# A nanobody against a bacterial DUF7716 domain-containing protein

Target, a bacterial DUF7716 domain-containing protein: MNLDKFYRRKISISEVIDCARLFNDDDTDKFAKFPYIYISSDEDESILDLETVCYLDNGPKIMDGKEVFPDFVNENGLDILCSGDVFMDVYDDLDERYPNFTKDQFIDALNYYMDNDDYIEF

Starting nanobody, numbered sequentially along its chain: EVQLVESGGGLVQPGGSLRLSCAASGVISNIKAVGWFRQAPGKGREFVATHRIGKDTGRTNYADSVKGRFTISRDNAGNSVYLQMNSLRAEDTAVYYCLFETLSPYIKNTYDDYWGQGTQVTVSS

Co-folded model of the target and the binder:
Amino acid sequence: MNLDKFYRRKISISEVIDCARLFNDDDTDKFAKFPYIYISSDEDESILDLETVCYLDNGPKIMDGKEVFPDFVNENGLDILCSGDVFMDVYDDLDERYPNFTKDQFIDALNYYMDNDDYIEF
Amino acid sequence: EVQLVESGGGLVQPGGSLRLSCAASGVISNIKAVGWFRQAPGKGREFVATHRIGKDTGRTNYADSVKGRFTISRDNAGNSVYLQMNSLRAEDTAVYYCLFETLSPYIKNTYDDYWGQGTQVTVSS
């Protein structure tokens, strides 16, 4: 699955969940990584919902022992919301334990993980 | 700075076995996953095995090419991970790298990846 067309554009978390499902269903490149999710530094990130506007881009690079974020992230005043690995770990946990999970259940699980470093139990 | 050191590689005949070890040089906190990857000459790095550390149970995944022959495990008390490789084949020849993924203390909601230096496994008659 090529998600590049969604990079650096306004996207809702609801749409990112759709991308995650497609990414999970496509195993043609086992080294593929889900993109990092960013939000505007002006957004209140205390509780996320399905309509929260975010952006997809590459993760930081290590340059001279420092993490350097993409130019788009820096130029647009974006903060990291979640790495792709964390996002997909939440997805994979729900897919394993609650295979018919809804988007509402996903967002609850994501908020829970961000608050607790643990997976929600329904 | 934590460093990962692989050991246990070497030369083995087809059908043989090797056990790889990977040990951290210091304390690693908040480990979320451990894994093994390999790289044959002239090829890209290939996924071999991962073990994700879960609340109630861990999740273990293997590449199809090694399923049933390789087993990943870890030391619960320490920061060591192992790869038991049985029924080795010529196509298993590669440099094997261990991976530790930890919850980052620096970047919120991000994992930090720690890679080993690699250990050579050669399967040849």

All structures here are computer models, and the binding outcomes are predictions drawn from them, not measurements.

## CDR1

What happens when the binder's Lys32 becomes arginine? K32R is predicted to destabilize the complex severely. The lysine hydrogen-bonds to the backbone of target Asp117, whereas the mutant cannot be placed reliably. Charge is conserved, so arginine's bulkier tip may be the obstacle. The starting design remains the incumbent.

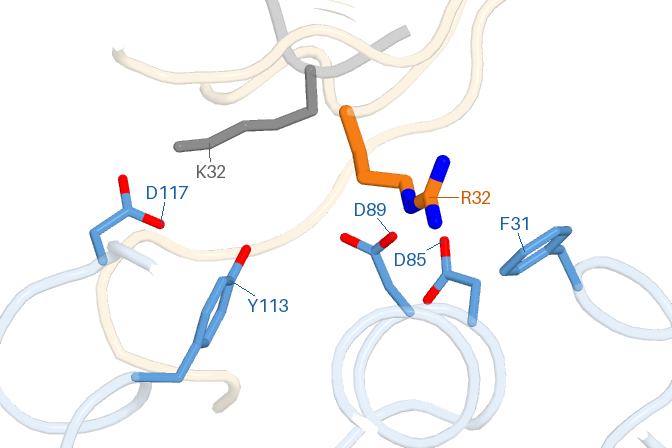
K32R near target Tyr113 and Asp117, with the old side chain gray, the new one orange and target residues blue. Throughout, dashed lines are the polar contacts of just the one model drawn; the text counts only contacts that most of the models share.

## CDR3

How does N109D fare? The predicted effect is strongly negative. Binder Asn109 hydrogen-bonds to target Leu81's backbone and to Ser83, and rests against Met114; the mutant has no dependable pose. Aspartate lacks the amide's hydrogen-bond donor and brings negative charge to an acidic target, and either could matter.

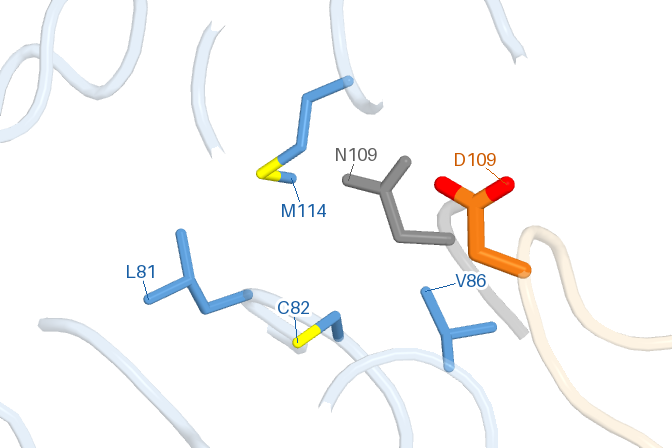
N109D with target Leu81, Cys82, Val86 and Met114.

What does removing a methyl group next door, with T110S, do? The modelled interaction gets stronger. Threonine packs against target Tyr36 and Ser83, while serine only grazes these, Ile80 and Val86. Elsewhere, binder Lys55 gains contact with target Tyr119, though binder Arg59 and Asn109 each lose a hydrogen bond. The contacts offer no clear explanation, but a smaller residue may let the loop settle more comfortably. This mutant becomes the incumbent.

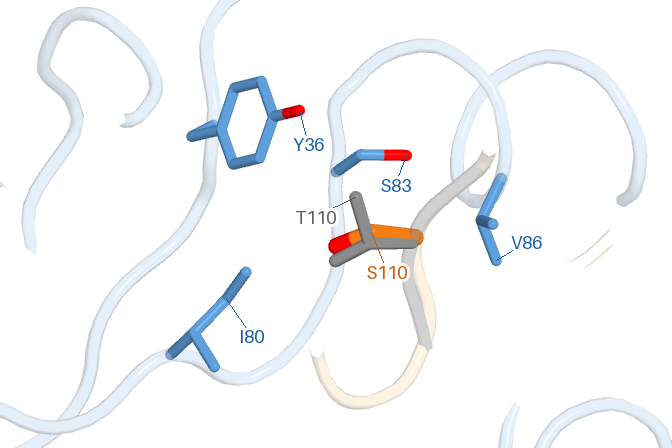
T110S with target Tyr36, Ile80, Ser83 and Val86.

How is an aromatic ring received at position 109? N109F is expected to reduce affinity sharply. The incumbent's asparagine lies against target Cys82 and Met114 and bonds to the backbones of Leu81 and Ser83. With phenylalanine, no trustworthy pose emerges, perhaps because a large, wholly nonpolar ring fits poorly beside these backbone groups.

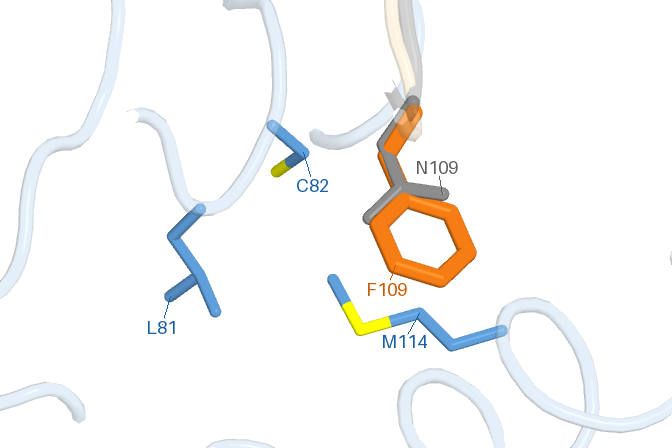
N109F with target Leu81, Cys82 and Met114.

What follows from reversing a charge with E101R? The mutation is predicted to stabilize the complex greatly. Binder Glu101 forms a salt bridge with target Lys33 but sits near the like-charged Asp85. Arginine gives up Lys33, pairs with Asp85 and packs against Phe31, plausibly turning repulsion into attraction while adding contact surface. Binder Arg52 also trades its salt bridge with target Asp89 for one with Asp92. The incumbent now carries T110S/E101R.

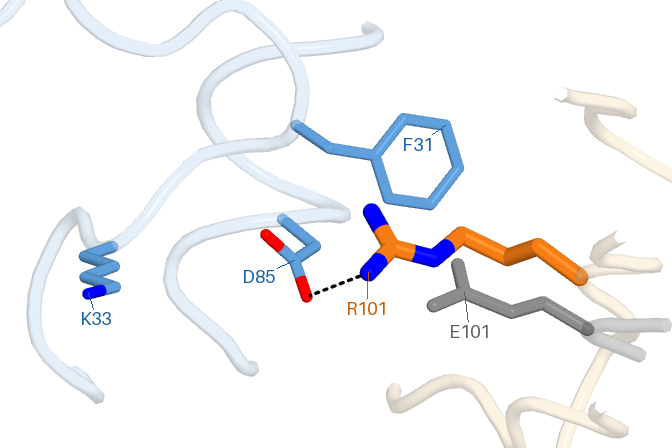
E101R with target Phe31, Lys33 and Asp85.

Does it matter which basic residue occupies binder position 108? K108R leaves predicted affinity essentially unchanged. Both side chains touch target Ile80 and hydrogen-bond to its backbone, but only lysine forms a salt bridge with Glu45. That bridge therefore seems dispensable. The incumbent keeps Lys108.

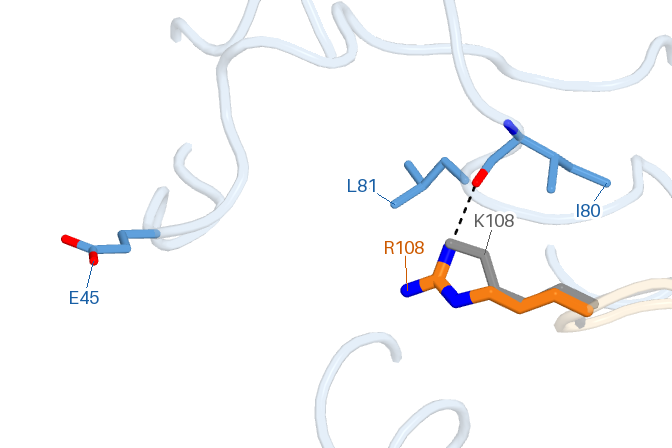
K108R with target Glu45, Ile80 and Leu81.

What about a larger, hydrophobic residue at position 110? With S110L, the modelled interaction gets weaker. Leucine packs against target Tyr36, Ile80 and Ser83, which serine merely brushes, but binder Lys108 loses its packing and hydrogen bond with Ile80. Since serine outperforms both threonine and leucine, bulk here probably costs more than its contacts repay.

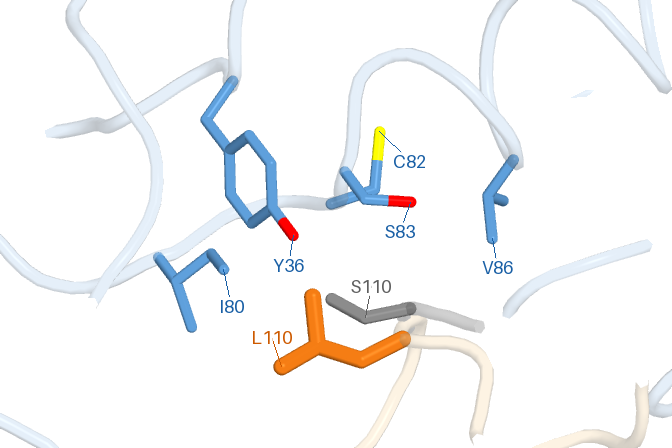
S110L with target Tyr36, Ile80, Cys82, Ser83 and Val86.

## CDR2 and CDR3 along the acidic helix

How does the charge reversal R52D play out in CDR2? A large reduction in affinity is expected. Binder Arg52 lies against target Asp89, forms salt bridges with Asp92, Asp93 and Glu96, and hydrogen-bonds to Tyr119. Aspartate makes no lasting contact, and binder Lys55 loses its salt bridge with target Asp118. A short acidic side chain seems ill suited to this cluster of carboxylates.

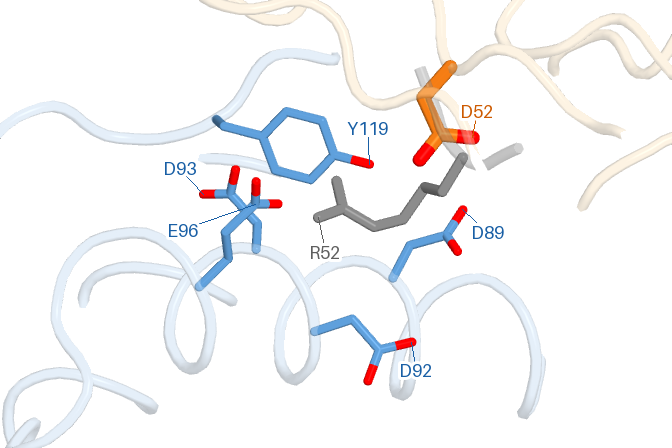
R52D with target Asp89, Asp92, Asp93, Glu96 and Tyr119.

What does a positive charge do at CDR3 position 111? Y111K is predicted to be heavily destabilizing. The binder's tyrosine covers target Asp85, Val86 and Asp89 and hydrogen-bonds to Asp89 and Tyr113. The lysine mutant has no reliable binding mode. Despite the nearby acids, charge apparently cannot replace a flat ring with a hydroxyl.

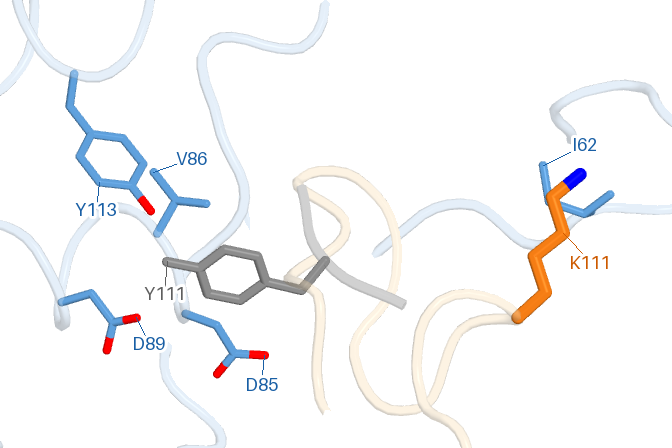
Y111K laid onto the earlier design's pose, with target Asp85, Val86, Asp89 and Tyr113.

And if binder position 52 has no side chain at all? For R52G, the predicted effect is strongly negative. Glycine holds no steady contact, the nanobody shifts, and binder Gly58 loses its backbone hydrogen bond to target Glu96. Glycine adds no negative charge, so losing arginine's network is probably damaging in itself.

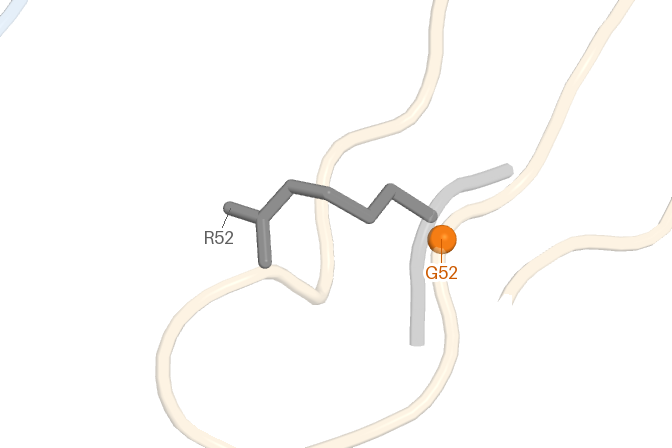
R52G, with the old binder laid onto the new pose and no target residue close enough to draw.

What comes of replacing a hydroxyl with a methyl in CDR2? T50V is expected to reduce affinity. Threonine packs against target Phe31, whereas valine meets Lys30. Binder Arg52 also loses its salt bridge with target Asp93, though new hydrogen bonds appear elsewhere. The hydroxyl may help position the loop, but the contacts do not establish this.

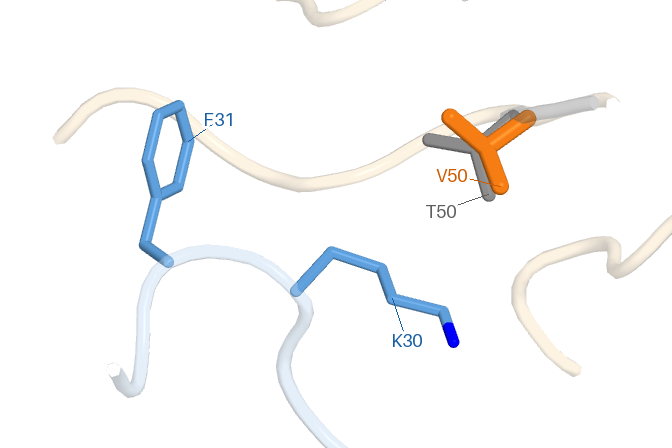
T50V with target Lys30 and Phe31.

How does a bigger ring compare at position 111? Y111W makes the modelled interaction weaker. Tryptophan still covers target Asp85 and Asp89 and bonds to Tyr113, but loses tyrosine's contact with Val86 and its hydrogen bond to Asp89. Binder Lys32 also releases target Asp117. The penalty is milder than with lysine, suggesting that a ring does part of the job and tyrosine's shape and hydroxyl do the rest.

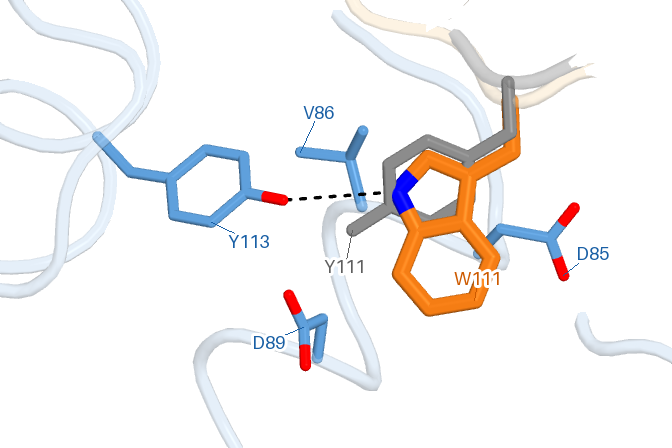
Y111W with target Asp85, Val86, Asp89 and Tyr113.

## The middle of CDR3

What is the effect of a polar residue at binder position 107? I107N is predicted to destabilize the complex substantially. Isoleucine packs against target Pro60 and Glu67; asparagine leaves Pro60, hydrogen-bonds to Glu67 and touches Ile80. The new bond probably cannot repay the lost hydrophobic packing.

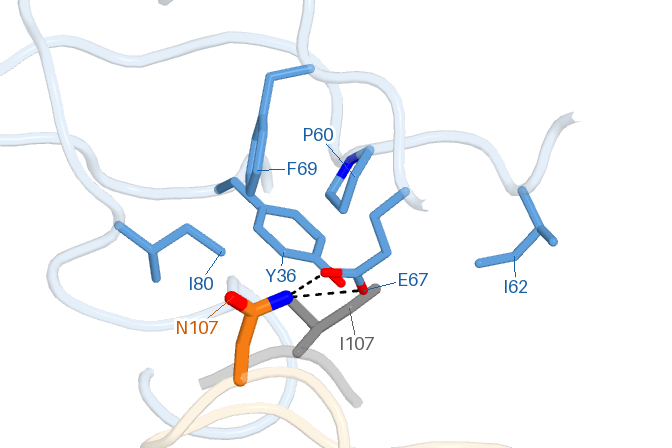
I107N with target Pro60, Glu67 and Ile80.

Where does histidine stand at position 109? N109H has a roughly neutral predicted effect, so the incumbent stays. Histidine retains the packing against target Cys82 and Met114 and the backbone pairing with Ser83, while touching Leu81 in place of asparagine's hydrogen bond. That bond thus appears replaceable. Considered alongside aspartate and phenylalanine, this suggests a preference for polar side chains without negative charge.

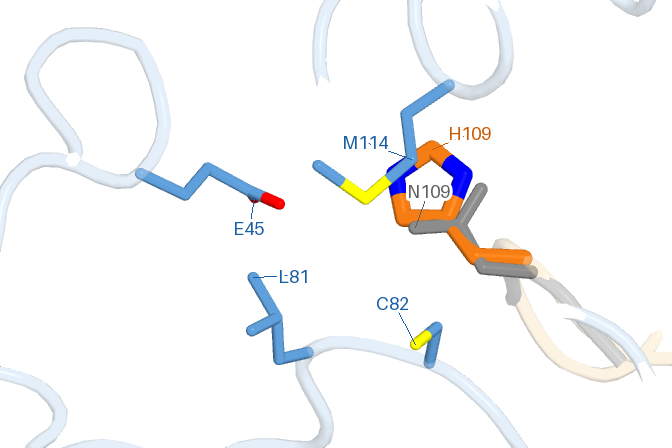
N109H with target Glu45, Leu81, Cys82 and Met114.

## The tip of CDR2

What happens when binder Lys55 becomes glycine? With K55G, the modelled interaction gets much weaker. Lysine stretches along target Arg97, Tyr119 and Glu121 and forms a salt bridge with Asp118. Glycine offers only a backbone hydrogen bond to Asp118. Binder Arg52 also loses its salt bridge with target Asp92, and binder Asp56 ends up near target Glu121. Both lysine's length and its charge likely contribute.

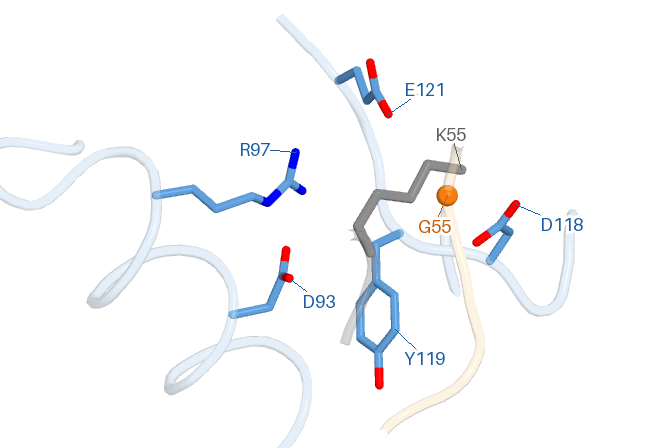
K55G with target Arg97, Asp118, Tyr119 and Glu121.

## What the target wants

The best design is T110S/E101R, with a confidently modelled interface and a predicted affinity far above that of the starting nanobody.

Its sequence: EVQLVESGGGLVQPGGSLRLSCAASGVISNIKAVGWFRQAPGKGREFVATHRIGKDTGRTNYADSVKGRFTISRDNAGNSVYLQMNSLRAEDTAVYYCLFRTLSPYIKNSYDDYWGQGTQVTVSS

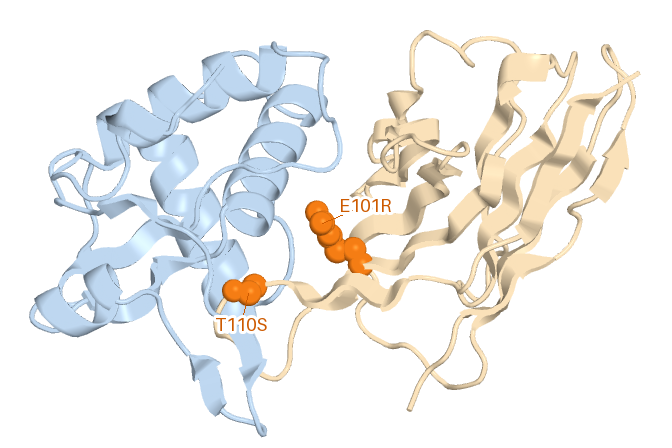
The final complex, with the target pale blue, the binder pale orange and the side chains that differ from the start as orange spheres.

The predictions favor long, basic binder side chains facing the target's acids: Arg101 at Asp85, Arg52 at Asp92, Asp93 and Glu96, and Lys55 at Asp118. They also favor hydrophobic Ile107 against target Pro60, and Tyr111 across target Asp85, Val86 and Asp89. On the binder, position 110 does best with a small serine, 109 accepts asparagine or histidine, and 108 accepts lysine or arginine. Lys32 and Thr50 are preferred even over their close relatives, arginine and valine.

The predictions argue against acidic residues at binder positions 52, 101 and 109, glycine at 52 or 55, phenylalanine at 109, asparagine at 107 and extra bulk at 110. Even on this acidic target, lysine is a poor substitute for the well-fitted tyrosine at 111.